Designing an antibody against a PaaX-like repressor protein

This site asks a binder to handle mixed charges and greasy surfaces together. Three arginines and a lysine share it with an aspartate, valines, tyrosines and a tryptophan, and any charge the binder buries needs a substitute for the water it loses. The target is the transcriptional repressor PaaX-like central Cas2-like domain-containing protein from Candidatus Doudnabacteria. All structures and binding effects here come from computation, not measurement.

Target sequence: MPKAAKWDGRWWAVLADIPVKDRVWADQFRVKVKTLGFYPLQRTVWFYPFDPRDEIDFVAEFYHVYRFVTVIRVDKLNENDRQTLQKYFRDQKII

Starting antibody Fv: VH: QVQLVQSGAEVKKPGASVKVSCKASGYTFTSYSITWVRQAPGQGLEWMGWINPYSGVTNYAQRLQGRVTMTTDTSTSTAYMELRSLRSDDTAVYYCARLLSYDDGDGALSFDPWGQGTLVTVSS VL: DIQMTQSPSSLSASVGDRVTITCRASQSIAWMLNWYQQKPGKAPKLLISAADKLQSGVPSRFSGSGSGTDFTLTISSLQPDDFATYYCQQSFDSSLTFGQGTKLEIK

A model of the two together, with the target as the first chain:
């Protein structure tokens, strides 16, 4: 996973709404995304502090779910979510 | 009804291999992954790995990497787990289970139902 | 691998007691914690998924709670049928590890 020398205080989110018929691919994708270091705040949304686009594109293609996956840059989170993410990624020594 | 039926008990010598089968019925076999879990006598549950029956892609527990192979035969709706280079501490009941995913994007993968278990005894 | 530690390892309780079993993860696993019940000589049975989702056919005296690193399984009024060993299991990452188990004995 990418890591910049300094975190700019902003988040990236991976959104994936994968159909039930693709469940075996989806399960593998979701486990891989979390194994790579992403943290879920919601059931279909995973967060990372650095730009994950190249890595997520590769993983989504490998598990055949690319067409269901969107990566966005996050401008604002509510205070509880921001604190949750900061605690997690500090504990993991990623930020 | 969803059911997983496993092959019978086996007795093996150290250094041998064992292959346990798990026949699934009552659901679309390729729509759910199969996981394998073992339990040594008087001990807890140890996850061994899972296989996506549609793609053949596997994830193995790190402790077992290199000794375990999981496969499926979609024409018979049967999953297999082969453990090689057996040691006495591989004596256990081996379970297969269907890997469930509840709600889209939930990620809390759980195991339901389970097979009845297969005792594998490794002794000289 | 994510380590899952259960407490207590065993306990004895009377019918009607409220019983609480805890499970601690070595890192946050969000809500991705499942509970299983296993009776002697039987395969495990899924009780609760995703920390607090009671499975169909499981008595309502069972409940789960928690998020992050600390989770609990509660039996509000213990019945004789609840004699079993209970396991937590994380599904956050690919290691899918179980806790070491909690043996519940009825006094």
């Amino acid at each position: 996973m990418p890591k910049a020398a300094k975190w700019d205080g902003r988040w990236w989110a991976v959104l994936a709404d994968i159909p039930v018929k693709d469940r075996v691919w989806a399960d593998q994708f979701r486990v891989k995304v979390k194994t790579l270091g992403f943290y879920p705040l919601q059931r279909t949304v995973w967060f990372y502090p650095f730009d994950p686009r190249d890595e997520i594109d590769f993983v989504a293609e490998f598990y055949h779910v690319y067409r269901f996956v969107t990566v966005i840059r996050v401008d604002k989170l509510n205070e509880n979510d921001r604190q949750t993410l900061q605690k997690y990624f500090r504990d993991q020594k990623i930020i | 009804q969803v059911q997983l039926v496993q092959s019978g008990a086996e007795v093996k010598k150290p250094g041998a291999s064992v292959k346990v089968s798990c026949k699934a019925s009552g659901y679309t076999f390729t729509s759910y992954s199969i996981t394998w879990v073992r339990q040594a006598p008087g001990q807890g549950l140890e996850w061994m790995g899972w296989i996506n029956p549609y793609s053949g892609v596997t994830n193995y527990a790190q402790r077992l990497q290199g000794r375990v192979t999981m496969t499926t035969d979609t024409s018979t709706s049967t999953a297999y787990m082969e453990l090689r280079s057996l040691r006495s501490d591989d004596t256990a009941v081996y379970y297969c289970a269907r890997l469930l995913s509840y709600d889209d994007g939930d990620g809390a993968l759980s195991f339901d139902p389970w097979g009845q278990g297969t005792l594998v005894t490794v002794s000289s | 691998d994510i380590q899952m530690t259960q407490s207590p390892s065993s306990l004895s309780a009377s019918v009607g007691d409220r019983v609480t079993i805890t499970c601690r993860a070595s890192q946050s696993i969000a809500w991705m914690l499942n509970w299983y019940q296993q009776k002697p000589g039987k395969a495990p049975k899924l009780l609760i998924s995703a920390a607090d989702k009671l499975q169909s056919g499981v008595p309502s005296r069972f409940s789960g709670s928690g998020s992050g690193t600390d989770f609990t399984l509660t039996i509000s009024s213990l019945q004789p049928d609840d004699f079993a060993t209970y396991y937590c299991q994380q599904s956050f990452d690919s290691s899918l590890t179980f806790g070491q188990g909690t043996k519940l004995e009825i006094k």

Antibody residues are marked HC (heavy chain) or LC (light chain), and unmarked residues belong to the target. Numbering is sequential along each chain. Each design is built on and compared with the reference, the best design so far.

The first design puts threonine in place of HC Pro53, which has no lasting target contact. This is predicted to stabilize the complex, and the design becomes the reference. Threonine only grazes Val24, so the benefit may come from freeing the loop backbone from proline's ring.

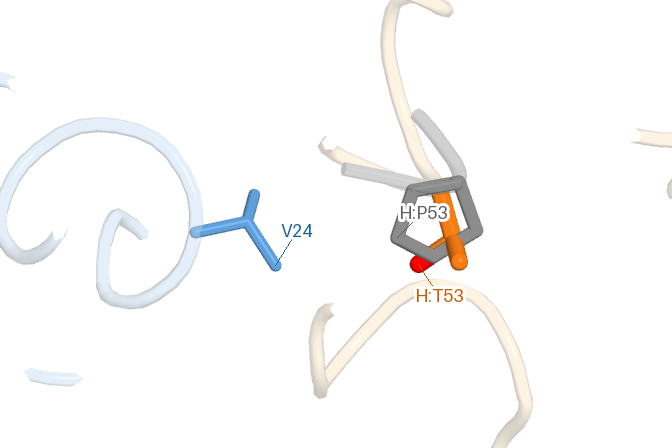
Threonine (orange) in place of HC Pro53 (gray), with target Val24 (blue). Each close-up shows one of several predicted models, with close polar atoms joined by dashes; a bond that most other predictions lack is treated as absent in the text.

Next comes serine in place of HC Gly105, whose backbone hydrogen-bonds to Arg30. The predicted result is a greatly destabilized complex. Serine finds no steady partner, and HC Asp106 loses its salt bridge to Lys34. Glycine allows unusual backbone angles, which this arrangement of the loop may need.

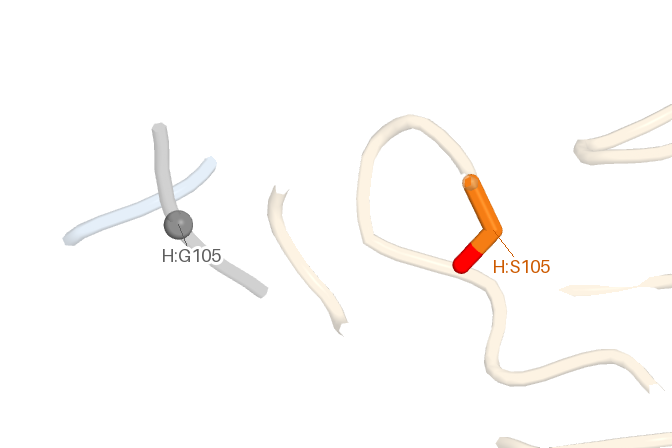
Serine in place of HC Gly105, with the old binder overlaid on the new pose and no target residue near enough to draw.

Leucine in place of LC Gln27 alters a residue that hydrogen-bonds to Tyr88. It is predicted to destabilize the complex. Leucine rests against Tyr88, but that nonpolar contact apparently does not repay the lost bond and the heavy-chain contacts lost at Arg30 and Lys34.

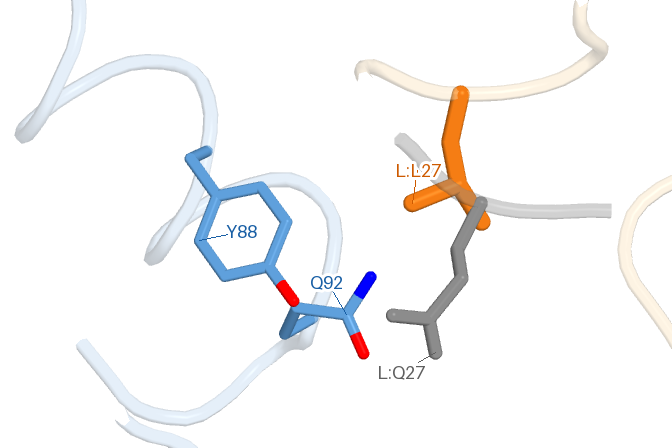
Leucine in place of LC Gln27, with target Tyr88 and Gln92.

The next design has leucine in place of HC Ser31, histidine in place of HC Asp106 and threonine in place of LC Ser94. The serine backbones bond to Arg23 and Thr35, respectively, while the aspartate pairs with Lys34 and touches Arg30, Arg43 and Trp46. Together they are predicted to destabilize the complex severely. No reliable pose emerges. Losing the aspartate's network is a plausible cause, but no replacement is isolated.

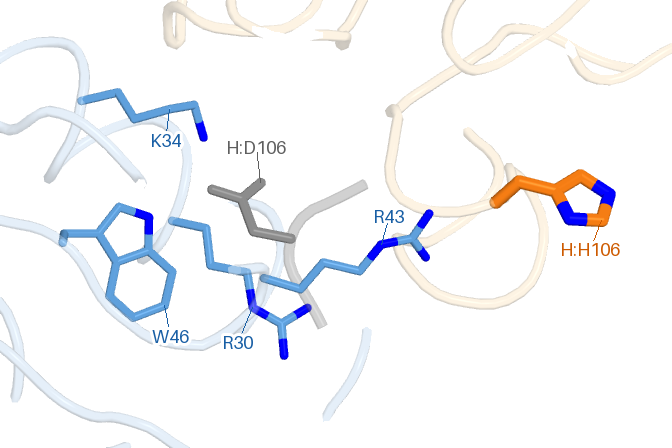
Histidine in place of HC Asp106, overlaid on the earlier pose, with target Arg30, Lys34, Arg43 and Trp46.

Another design combines glycine in place of HC Ser33, serine in place of HC Asp103 and serine in place of HC Gly105. The original residues brush Val24, brush Val20 and bond to Arg30, respectively. Strong destabilization is predicted. Glycine still brushes Val24, but neither new serine holds the target. The lost Arg30 bond echoes the single replacement at HC Gly105, though all three may contribute.

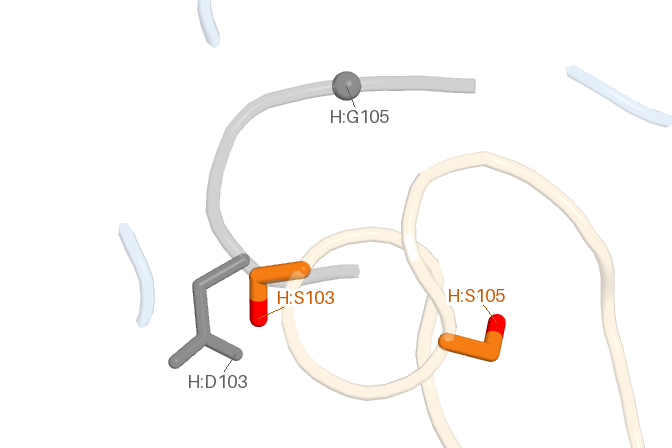
Serines in place of HC Asp103 and HC Gly105, with the old binder overlaid on the new pose and no target residue within drawing range.

Glutamate in place of HC Leu109 changes a side chain that lies against Asp27. This is predicted to destabilize the complex greatly. Glutamate gains a salt bridge to Lys34 but sits near the negative Asp27, and in this pose repulsion may outweigh attraction.

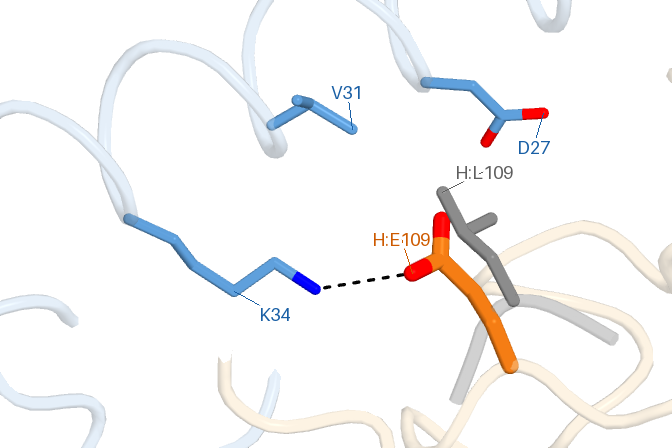
Glutamate in place of HC Leu109, with target Asp27, Val31 and Lys34.

HC Val57 leans on Gln28 and bonds to it through the backbone. Aspartate in its place is predicted to destabilize the complex sharply. It scarcely reaches Gln28, suggesting that a water-loving carboxylate is a poor substitute for valine's nonpolar surface.

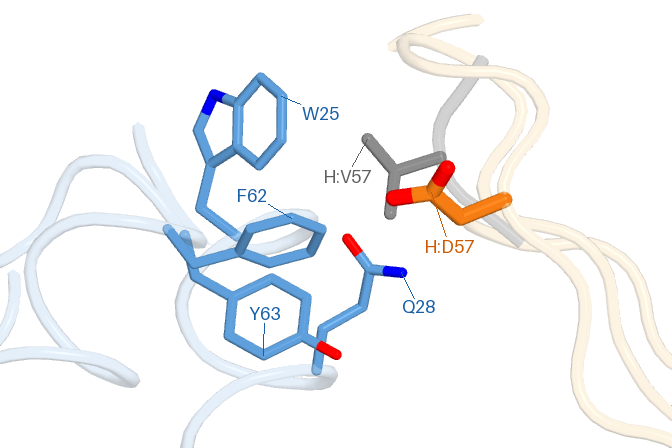
Aspartate in place of HC Val57, with target Trp25, Gln28, Phe62 and Tyr63.

Next is glutamate in place of LC Ser28, which hydrogen-bonds to Tyr39 and lies against both it and Tyr88. The complex is predicted to be much less stable. Glutamate keeps these contacts, so they do not explain the result. Heavy-chain bonds to Arg23, Gln28 and Arg30 disappear, perhaps because the longer side chain shifts the antibody.

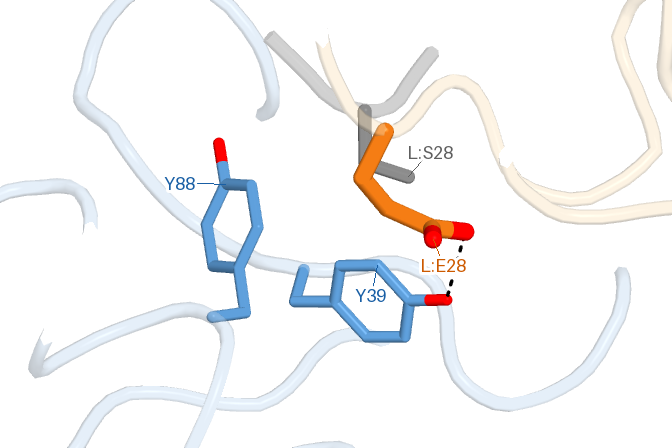
Glutamate in place of LC Ser28, with target Tyr39 and Tyr88.

Serine in place of HC Asn52 shortens a residue that contacts Val24 and hydrogen-bonds to Gln28. A large destabilization is predicted. Serine only skims both residues, probably lacking the reach to make the same bond.

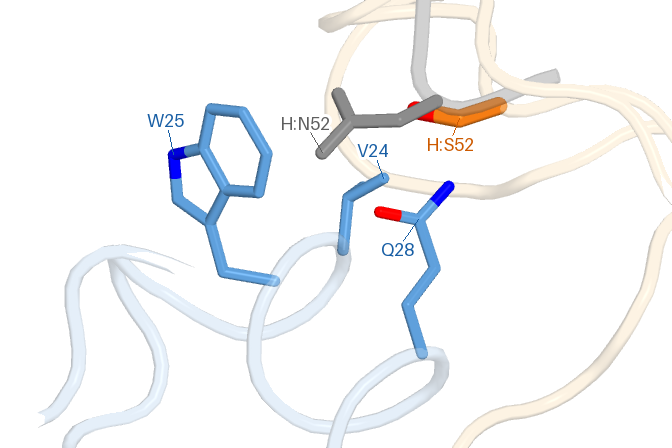
Serine in place of HC Asn52, with target Val24, Trp25 and Gln28.

The following design puts asparagine in place of HC Trp50 and tryptophans in place of HC Asp106 and LC Lys53. HC Trp50 covers Gln28 and Val31, HC Asp106 holds its network around Lys34, and LC Lys53 sits near the likewise positive Arg43. The set is predicted to destabilize the complex severely. It yields no trustworthy pose, so lost packing, lost charge pairing and added bulk all remain possible causes.

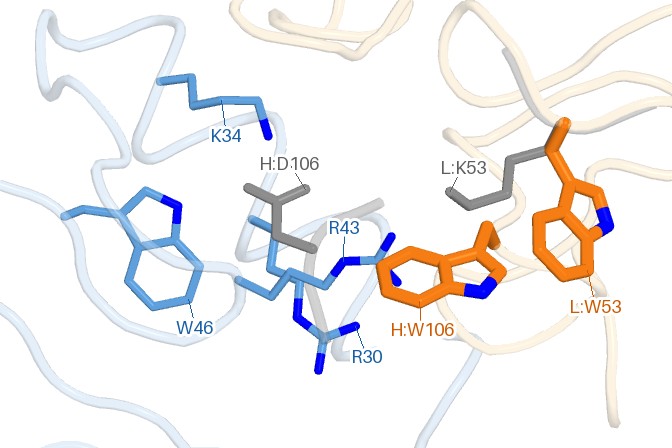
Tryptophans in place of HC Asp106 and LC Lys53, overlaid on the earlier pose, with target Arg30, Lys34, Arg43 and Trp46.

Threonine in place of HC Tyr32 comes with methionine in place of HC Leu99 and glutamate in place of LC Asp93. The originals touch Arg23, Asp27 (lightly) and Thr35, respectively. The prediction is a strongly destabilized complex. Threonine merely grazes Val24 and the other two make no lasting contact, so the cost may reflect several losses of packing.

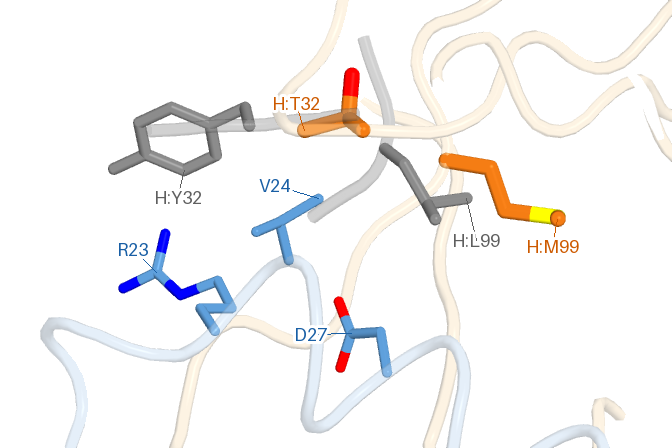
Threonine in place of HC Tyr32 and methionine in place of HC Leu99, with target Arg23, Val24 and Asp27.

Asparagine in place of LC Ser94, whose backbone bonds to Thr35, is predicted to destabilize the complex greatly. Asparagine also bonds to Thr35, so local contacts explain little. Heavy-chain contacts lost at Arg23, Gln28 and Arg30 suggest a wider shift.

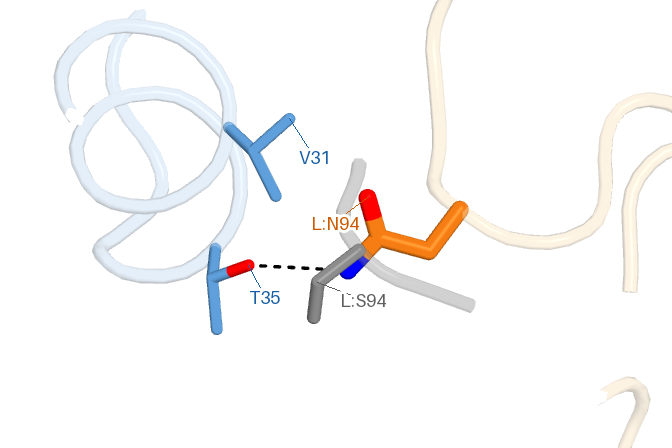
Asparagine in place of LC Ser94, with target Val31 and Thr35.

Phenylalanine in place of HC Ser33 enlarges a residue that just reaches Val24. It is predicted to destabilize the complex sharply. The ring settles on Gln28 and Val31, while HC Trp50 loses Gln28 and HC Asn52 loses Val24. The new packing seems to displace the old.

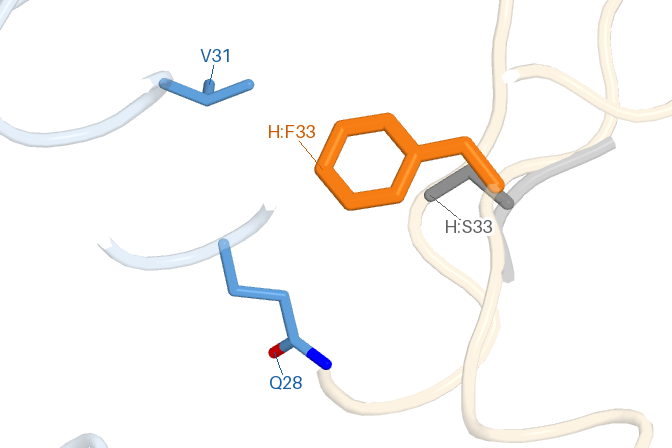
Phenylalanine in place of HC Ser33, with target Gln28 and Val31 and the old binder overlaid on the new pose.

Another design joins serine in place of HC Gly105, glutamate in place of HC Leu109 and leucine in place of HC Phe111. The glycine bonds to Arg30, the original leucine lies against Asp27, and the phenylalanine has no steady target contact. This combination is predicted to stabilize the complex and becomes the reference.

Glutamate again pairs with Lys34, now without sitting close to Asp27, while the other two new residues make no lasting contact. HC Tyr102 gains contacts with Arg30 and the backbone of Arg43. Two of these replacements are very costly alone, so context matters. The smaller residue at HC position 111 may let the loop resettle, but no design isolates its effect.

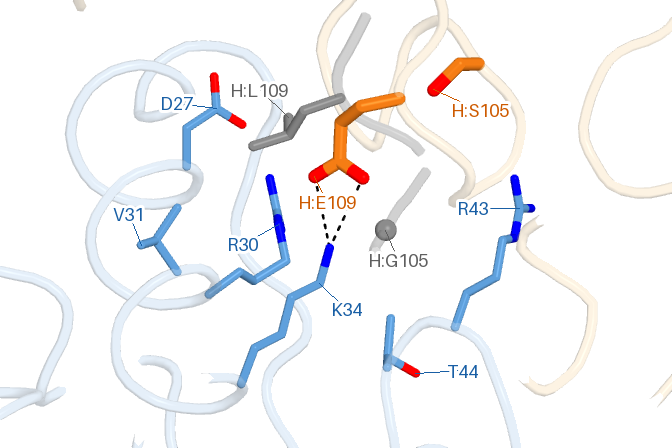
Glutamate in place of HC Leu109 and serine in place of HC Gly105, with target residues including Asp27, Arg30, Lys34 and Arg43.

Next come alanine in place of HC Tyr102, aspartate in place of HC Gly107 and isoleucine in place of LC Phe92. The tyrosine contacts Arg30, Arg43 and Trp46, the glycine brushes Arg43, and the phenylalanine meets Tyr39, Pro40 and Tyr88. Severe destabilization is predicted, and no dependable pose results. Removing two well-packed rings is a likely cause, though the added charge could also matter.

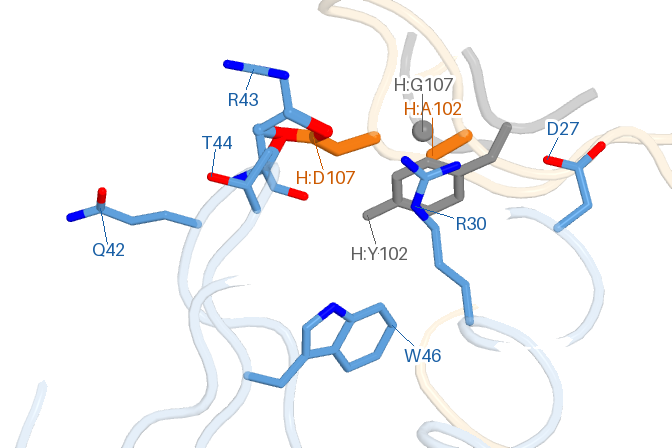
Alanine in place of HC Tyr102 and aspartate in place of HC Gly107, overlaid on the earlier pose, with target residues including Arg30, Arg43 and Trp46.

Asparagine in place of HC Ser101, which rests against Arg23, is predicted to destabilize the complex greatly. Asparagine keeps that contact, but HC Tyr32 loses Arg23, and the Arg43 salt bridge passes from HC Asp106 to HC Asp103. The larger side chain may crowd its neighbours.

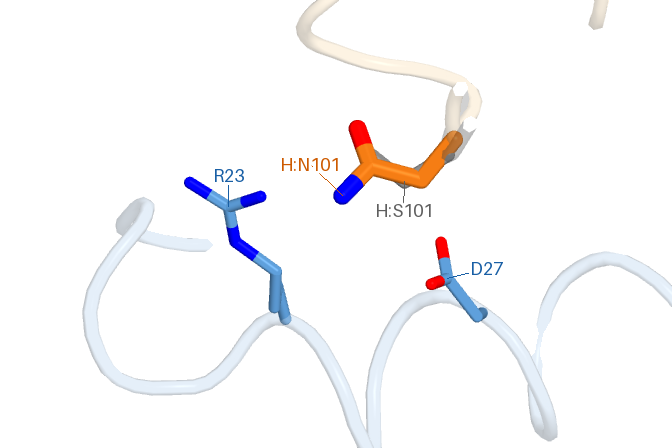
Asparagine in place of HC Ser101, with target Arg23 and Asp27.

The best design overall carries HC Thr53, HC Ser105, HC Glu109 and HC Leu111. Its complex is predicted to be far more stable than the starting one, with a confidently modelled interface.

Final sequence: VH: QVQLVQSGAEVKKPGASVKVSCKASGYTFTSYSITWVRQAPGQGLEWMGWINTYSGVTNYAQRLQGRVTMTTDTSTSTAYMELRSLRSDDTAVYYCARLLSYDDSDGAESLDPWGQGTLVTVSS VL: DIQMTQSPSSLSASVGDRVTITCRASQSIAWMLNWYQQKPGKAPKLLISAADKLQSGVPSRFSGSGSGTDFTLTISSLQPDDFATYYCQQSFDSSLTFGQGTKLEIK

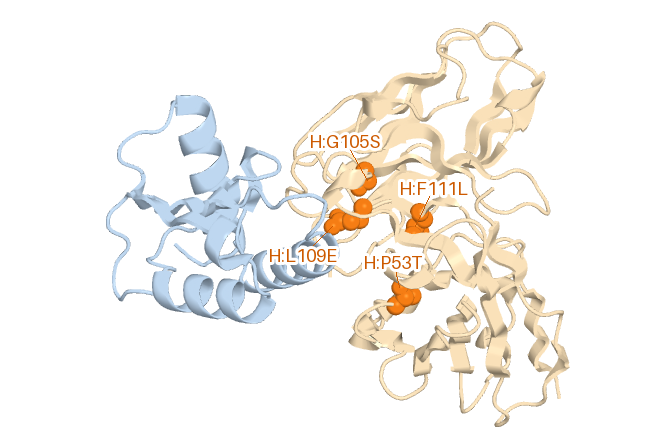
The whole final complex, with the target pale blue, the binder pale orange and side chains that differ from the start as orange spheres.

For this target, the predictions favor an acidic third heavy-chain loop facing the positive residues: HC Asp103 with Arg30, HC Asp104 with Arg23, HC Asp106 with Arg43 and HC Glu109 with Lys34. That glutamate is favored only alongside HC Ser105 and HC Leu111. Aromatic rings supply much of the modelled packing, with HC Tyr32 on Arg23, HC Tyr54 on Val24, HC Tyr102 among Arg30, Arg43 and Trp46, LC Trp31 along Pro40 to Arg43, and LC Phe92 on Tyr39, Pro40 and Tyr88.

The predictions also favor threonine over proline at HC position 53, and keeping the amides of HC Asn52 and LC Gln27 and the nonpolar HC Val57. They disfavor negative charge close to Asp27 and the larger side chains tried at HC Ser33, HC Ser101, LC Ser28 and LC Ser94, where a contact kept or gained locally comes with losses elsewhere.